# Fitting a helical minibinder to an IS607 family transposase

This site on a bacterial IS607 family transposase poses a mixed chemical problem. Its helices present methionines, branched aliphatic side chains and a phenylalanine, with charged residues among them and in the adjoining loops. A binder must cover the greasy surface while leaving those charges either paired or in water.

Target sequence: MKLSTYARQQGISYKTAWRWYKAGMLDAYQTETGTVIVRDPQTVQPLTGRIALYARVSSLDQKEDLTRQLARLKDYAAAKGYQVSKEVTEIASGLNDKRPKLEKLLADSSIGTIIVENRDRLTRFGAHYIVTLLEAQGRHVEMIFQTDTDDELVDDFVSVITSMAARMYGRPHSKRRAEKIKQCVEHVMQDEEPEECSSSRAIGSNETSMMHNKRSL

Starting minibinder: NKALDREFDRFISLVISFLRAAYRYKKSRSRRERRRLMRLMIRLMRQIKISYGRVMELLDEYEAAQQ

Here is the predicted structure of the unmutated complex.
């Protein structure tokens, strides 16, 4: 069947179906389209270097947001057990700005890792080039909220599961099971480990089990 | 009816396994581990789609028999 027909039958967008195809997930027959799964099996050794926090807002009227942003960065570093050497804050318009504090931080080779809240806090444009150049020097940018293409693919997968659960919710004999799936999705979206009912004997009897946190695969 | 329950149990087991992998993926900082988890999630999603189709087909058959 066509990719568009497949997407409709699965209850996903054409864009989602295209991502699945590009990721090599579909058993789709193809002629001479030359579909390539981009895979970069690179190993990057983390360098030990000093750690800096970088927080940025666009204008002075966002100064309280800058304080909250910095507090989140400090909490993240503490939770990770990082020893922070520098805390850098900058108020810089996003349109035509020089970023003198960011530029100084990038030029400081003693800083091996720069922690930012997300990609936009580093820069609005060209963050990829900054990260690439730093990695060539053995330096790293760490983002609290990762929003790359692979994360978008994971969110697309979760959205498909949510759609399946919604369809089941409207059917007799599947409402309780659909509700369980919705609860597990909500846990993952809230950065909570999904509950496992491994000790439950019957699917028709819903129960809450104690969380069993084993982090190994 | 028993076939429906068995396929539902399989479907839910697959979904829970997927969501645990997604949780671990979001928590991981290792590129190697994230790659492994992405491959696992892709395999699980294929199985989930197959199992979902079977569950929906069995639901259709069950509902038709009730009429």
């Amino acid at each position: 069947m066509k990719l568009s027909t497949y997407a409709r039958q699965q209850g996903i967008s054409y864009k989602t179906a295209w991502r699945w195809y590009k990721a090599g997930m579909l058993d789709a027959y193809q002629t001479e389209t030359g579909t390539v799964i981009v895979r970069d099996p690179q190993t990057v050794q983390p360098l030990t270097g000093r750690i800096a926090l970088y927080a940025r807002v666009s204008s002075l009227d966002q100064k309280e947001d800058l304080t909250r942003q910095l507090a989140r960065l400090k909490d993240y570093a503490a939770a990770k057990g990082y020893q922070v050497s520098k805390e850098v804050t900058e108020i810089a318009s996003g349109l035509n700005d020089k970023r003198p504090k960011l530029e100084k931080l990038l030029a400081d080779s003693s800083i091996g890792t720069i922690i930012v809240e997300n990609r936009d806090r580093l820069t609005r444009f060209g963050a990829h080039y900054i990260v690439t150049l730093l990695e060539a020097q053995g330096r790293h940018v760490e983002m609290i909220f990762q929003t790359d293409t692979d994360d978008e693919l994971v969110d697309d997968f979760v959205s498909v599961i949510t759609s399946m659960a919604a369809r089941m919710y409207g059917r007799p004999h599947s409402k309780r099971r659909a509700e369980k799936i919705k609860q597990c999705v909500e846990h993952v979206m809230q950065d909570e480990e999904p509950e496992e009912c491994s000790s439950s004997r019957a699917i028709g009897s819903n129960e809450t089990s104690m969380m069993h946190n084993k982090r190994s695969l | 009816n028993k076939a429906l329950d068995r396929e539902f149990d399989r479907f839910i087991s697959l979904v829970i396994s997927f969501l645990r992998a997604a949780y671990r993926y979001k928590k991981s900082r290792s590129r190697r581990e994230r790659r492994r988890l992405m491959r696992l999630m892709i395999r699980l999603m294929r199985q989930i789609k197959i199992s979902y189709g079977r569950v929906m087909e069995l639901l259709d058959e069950y509902e038709a028999a009730q009429q």

Every structure and outcome here was computed, and none was measured. The binder has 67 residues and meets the site with two helices; residues numbered above 140 belong to the target. Each round was compared with the parent sequence, meaning the best design up to that point.

## Round 1: F18W/R46Y

Here F18W/R46Y kept predicted binding steady. On helix 1, F18 lay against target F157 and I161; the larger indole kept both and reached V158 as the pose shifted. Position 46, on helix 2, had no lasting target contact with either side chain. Neither replacement was kept.

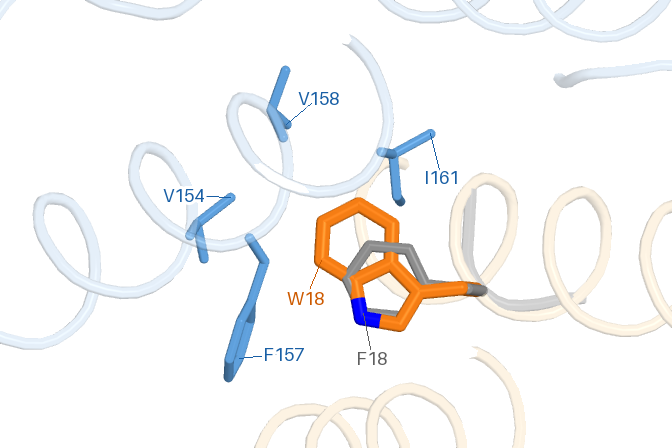
F18W near target F157, V158 and I161, with the old binder laid onto the new pose (old side chain gray, new orange, target residues blue). Throughout, dashed lines are the polar contacts of just the one model drawn; only those that persist from model to model count as bonds in the text.

## Round 2: R24P

R24P was predicted to be a neutral change. Neither residue held the target from this helix 1 position. The pose moved, with binder V15 trading I181 for I161, K27 reaching D191 and M45 reaching V160. Proline usually strains a helix, and the added contacts may have offset that cost. The parent sequence stood.

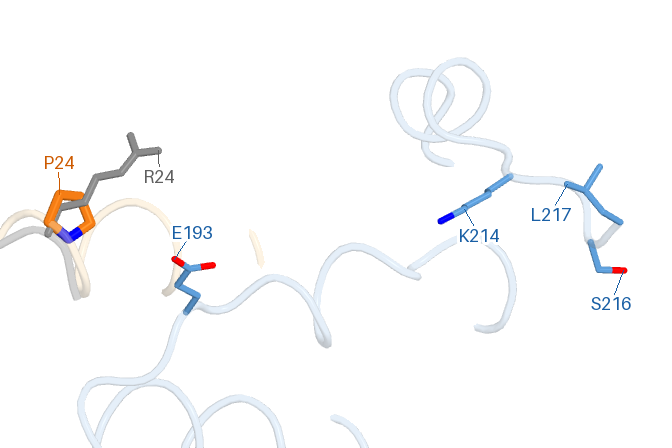
R24P with target E193, K214, S216 and L217.

## Round 3: Y52W/E63W

In the models, Y52W/E63W appeared to compromise binding. On helix 2, W52 kept the tyrosine's contacts with target M164 and M168 and added R167. W63 rested on P172, giving up the glutamate's salt bridge to R171, and the pose shifted. Either the lost charge pair or the added bulk could have been responsible, and the pair was dropped.

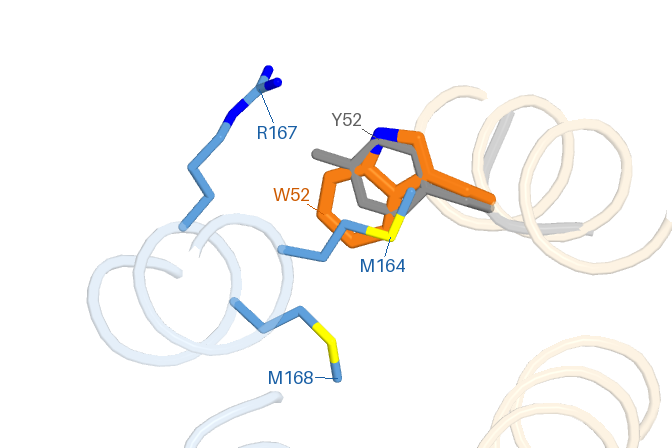
Y52W near target M164, R167 and M168, with the old binder laid onto the new pose.

## Round 4: R34K

Predicted binding after R34K was essentially unchanged. Although the pose shifted, lysine made the same salt bridge from helix 2 to target D151 that arginine had, as one long cation often can for another. R34 stayed.

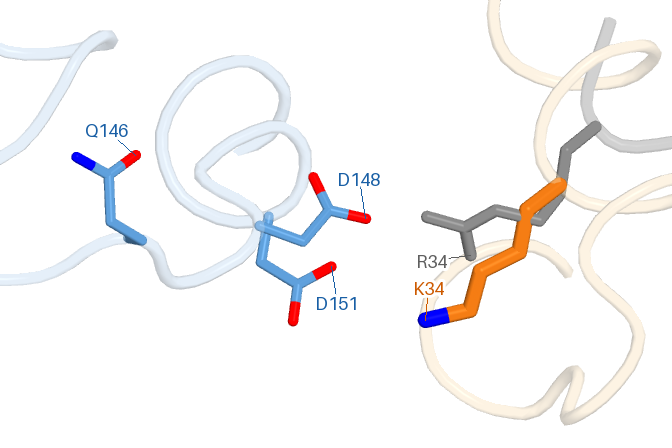
R34K with target Q146, D148 and D151.

## Round 5: K26G

Variant K26G was modelled as affinity-lowering. On helix 1, K26 had only grazed target M189, and glycine made no steady contact, yet the binder took up a different pose. So slight a contact hardly explains the loss; glycine may instead have loosened the helix. The replacement was discarded.

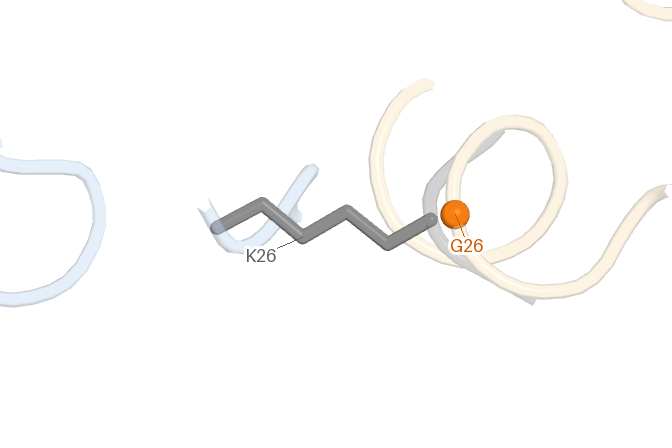
K26G, with the old binder laid onto the new pose and no target residue near enough to draw.

## Round 6: I12V/K49M

Here I12V/K49M raised predicted binding. On helix 1, valine lay against target R177 as isoleucine had, with one carbon fewer. On helix 2, K49 had merely brushed M164, whereas methionine settled against it. Exchanging a charge for a flexible nonpolar chain beside a target methionine is a plausible source of the gain, but neither replacement was tested alone. Both entered the parent sequence.

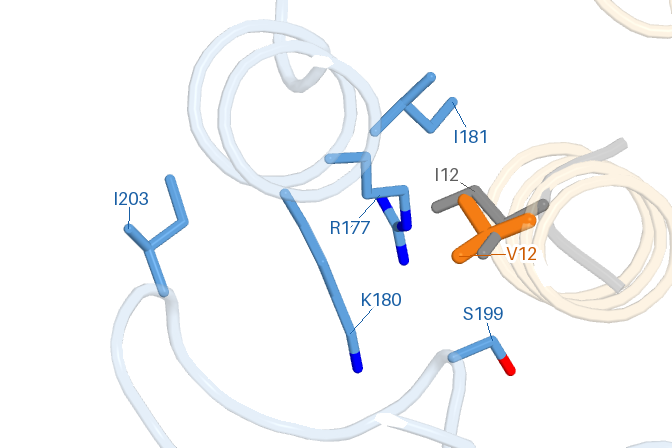
I12V among target R177, K180, I181, S199 and I203.

## Round 7: F8L

F8L probably made a better binder, by the prediction. The helix 1 phenylalanine had touched target M168, S174 and R177; leucine kept R177 and otherwise lay against H173. On helix 2, binder L59 gained P172 while V55 left M168. Removing the ring may have let both helices sit more comfortably against the target loop that carries P172 and H173. F8L was carried forward.

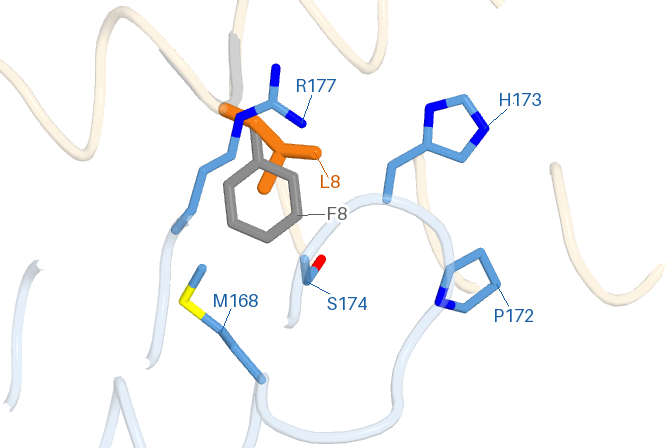
F8L near target M168, P172, H173, S174 and R177, with the old binder laid onto the new pose.

## Round 8: F18L

In the models, F18L appeared to be neutral. Leucine held target I161 but lost the ring's contact with F157. As the pose shifted, binder M41 picked up F157 and M38 reached L153, so neighbouring side chains may have compensated. F18 remained in the parent sequence.

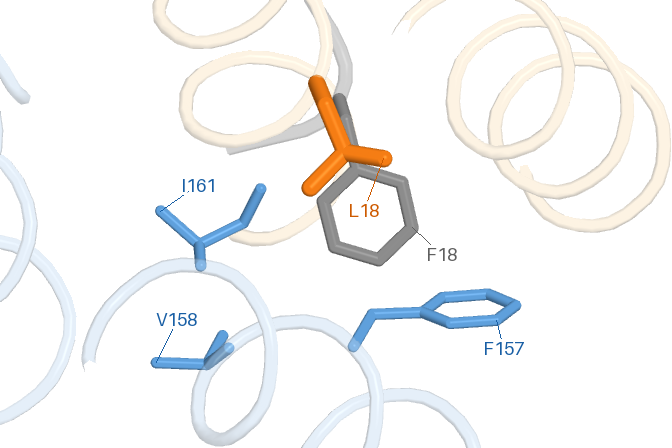
F18L with target F157, V158 and I161.

## Round 9: L8D/D9S

Predicted binding after L8D/D9S was sharply reduced. In the parent sequence, binder D5 and D9 both formed salt bridges with target R177. In the variant, D8 left H173 and paired with that arginine, S9 offered it only a hydrogen bond, and the D5 bridge disappeared. The pose shifted too: V15 lost I161, and L59 slid from P172 to H173. The new bridge apparently could not stand in for the old arrangement, though this round could not divide the blame. Both replacements were rejected.

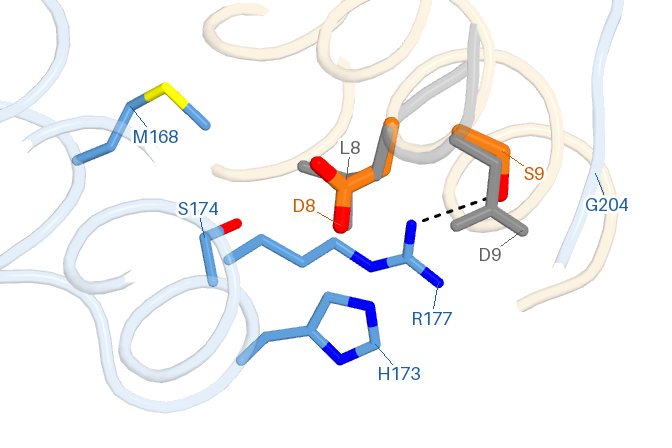
L8D/D9S near target H173, S174 and R177, with the old binder laid onto the new pose.

## Round 10: R20L

Variant R20L was modelled as affinity-preserving. In this parent sequence, R20 on helix 1 only skimmed target P194, and leucine made fuller contact with the proline ring. Elsewhere, binder L4, D5 and L8 let go of H173, while L8 gained S174 and V12 gained I181. The gains and losses may have cancelled, and R20 was retained.

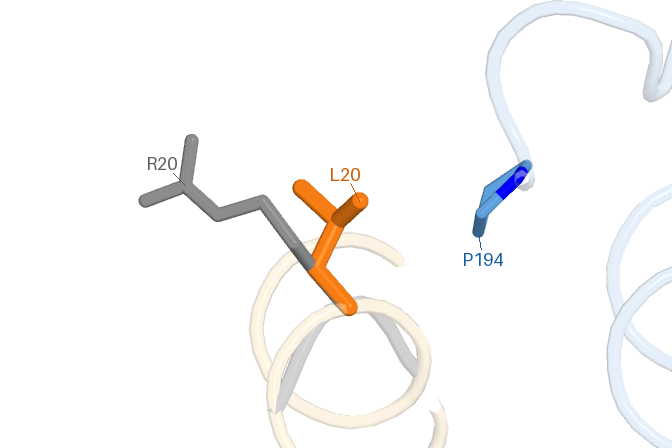
R20L beside target P194, with the old binder laid onto the new pose.

## Round 11: Y52F

Here Y52F left computed binding about level. Phenylalanine covered target M164 and M168 as tyrosine had, and also touched R167. The hydroxyl therefore seemed dispensable, consistent with the way methionines nestle against aromatic rings. The parent sequence was unchanged.

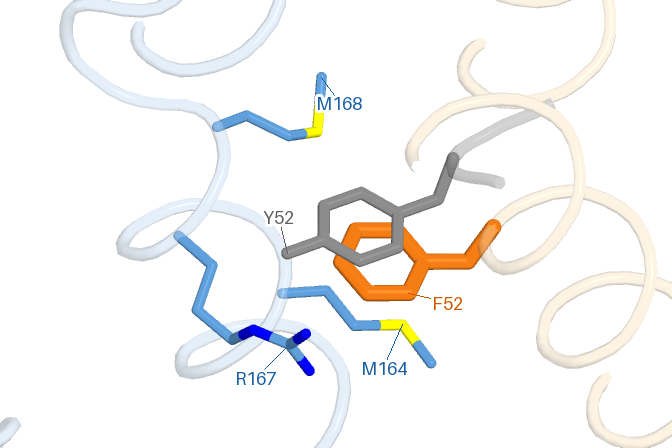
Y52F with target M164, R167 and M168.

## Round 12: D9L

D9L was predicted to give a far worse binder. Leucine removed the carboxylate that had paired with target R177, and the variant could not be placed reliably enough to read its contacts. This single replacement suggested that the D9 salt bridge mattered greatly, and that its loss may also have contributed in round 9. D9 stayed.

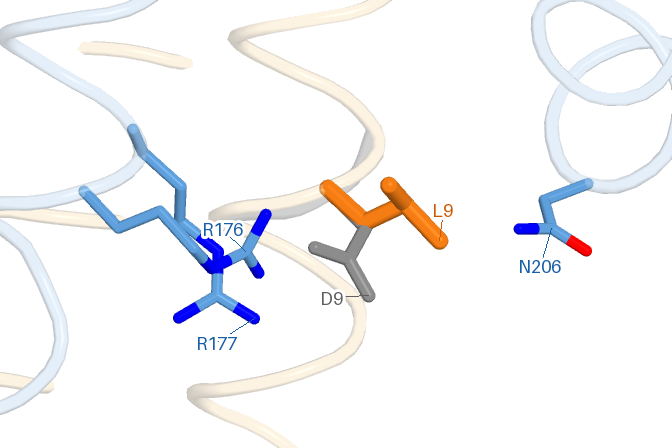
D9L near target R176, R177 and N206, with the variant laid onto the earlier design's pose.

## Round 13: V15I

In the models, V15I appeared to make little difference. From helix 1, both side chains touched target I161 and I181, while binder Y52 lost M168 in the variant. This nonpolar patch seemed to accept an extra carbon without rewarding it, and valine was kept.

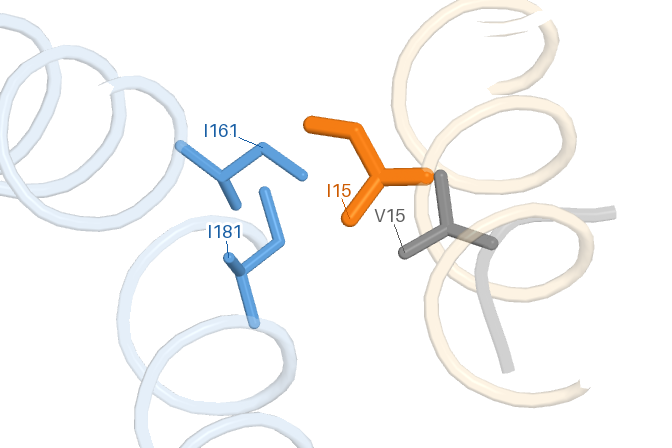
V15I with target I161 and I181.

## Round 14: R34M

Expected binding after R34M was about the same. Methionine gave up the salt bridge to target D151 and found no steady partner, while binder M56 gained M168. That bridge was probably worth little, as is common for charge pairs open to water. The replacement was not adopted.

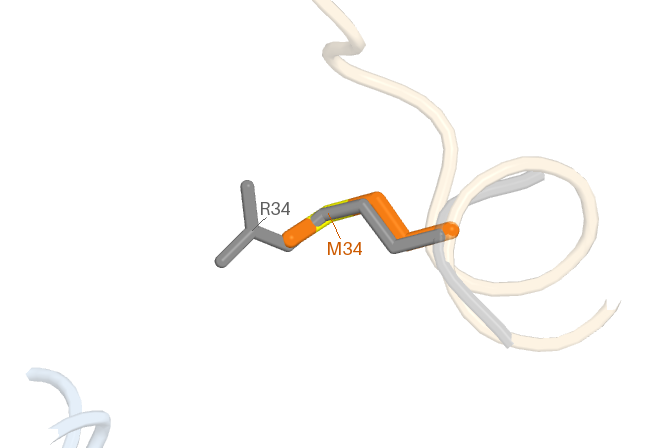
R34M, with the old binder laid onto the new pose and no target residue close enough to show.

## Round 15: Q47K

Variant Q47K was predicted to preserve affinity. Neither glutamine nor lysine engaged the target consistently from this helix 2 position. Binder R34 gained a salt bridge to D148 without evident benefit, and the parent sequence stood.

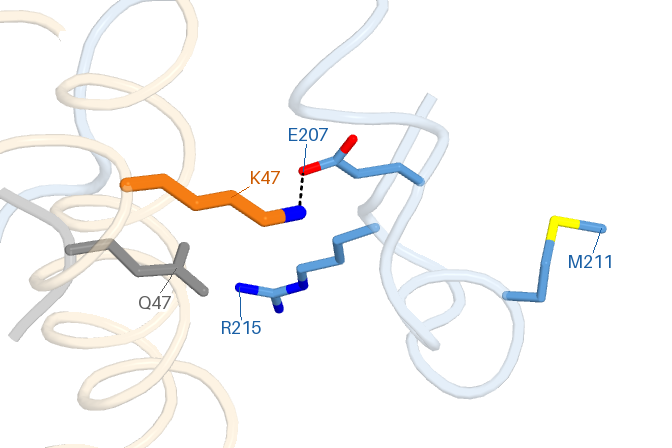
Q47K with target E207, M211 and R215.

## Round 16: F11R/M56I

Here F11R/M56I lowered predicted binding steeply. On helix 1, F11 had spanned target M164, M168 and I181, of which arginine kept only M168. On helix 2, M56 had made glancing contact with R171, and isoleucine held nothing. The pose shifted, releasing H173 from binder L4, D5 and L8, while I16 reached C184 and R20 met E193 and the P194 backbone. Putting a charge into a hydrophobic cluster was the likelier cause, although F11R was never isolated. Neither replacement was kept.

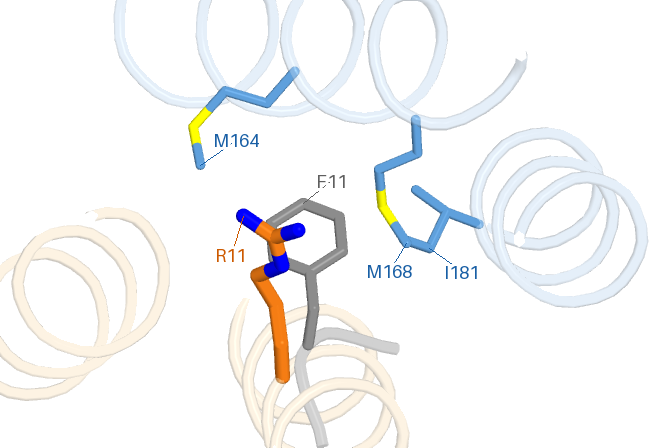
F11R with target M164, M168 and I181.

## Round 17: L8E

L8E was probably a neutral change, as modelled. Where leucine had rested on target H173 and R177, glutamate hydrogen-bonded to H173 and S174 and formed a salt bridge with R177. Binder L59, Y62 and E63 all lost P172, perhaps offsetting the new bonds. Position 8 could thus accept an acid, so negative charge there was unlikely by itself to explain round 9. Leucine stayed.

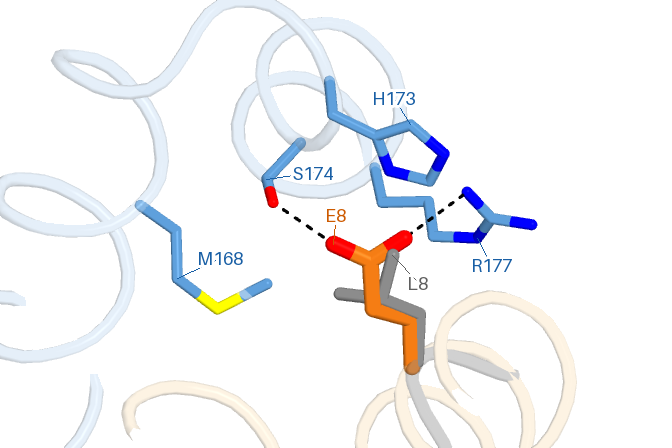
L8E near target H173, S174 and R177, with the old binder laid onto the new pose.

## The best design and what the target favors

The best design carried F8L/I12V/K49M. It ranked far above the start in predicted binding, and its interface was modelled with confidence.

Final sequence: NKALDRELDRFVSLVISFLRAAYRYKKSRSRRERRRLMRLMIRLMRQIMISYGRVMELLDEYEAAQQ

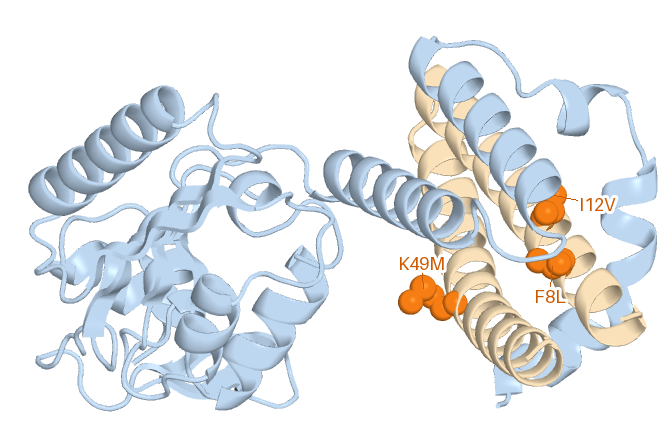
The whole final complex, target pale blue and binder pale orange, with the side chains changed by F8L/I12V/K49M as orange spheres.

The predictions favor a nonpolar binder face with well-placed acids beside it. On helix 1, F11, V15, F18 and L19 cover the target's hydrophobic surface, including F157, I161, M164, M168, I181 and V185. On helix 2, M45, I48, M49 and Y52 add to that cover, mostly around M164. Methionine at 49 is favored together with valine at 12. Position 52 accepts tyrosine or phenylalanine, position 15 valine or isoleucine, and position 18 hydrophobic side chains of several sizes.

The clearest polar preference is for aspartate at binder position 9, which joins D5 in pairing with target R177. Next to it, position 8 does better with leucine than with phenylalanine, and glutamate serves about as well as leucine. The salt bridge from binder position 34 appears optional.

The models argue against removing the D9 carboxylate or placing glycine at 26. Less certainly, since these replacements came in pairs, they also disfavor arginine at 11 and tryptophans at 52 and 63 together, the latter displacing the glutamate that pairs with target R171.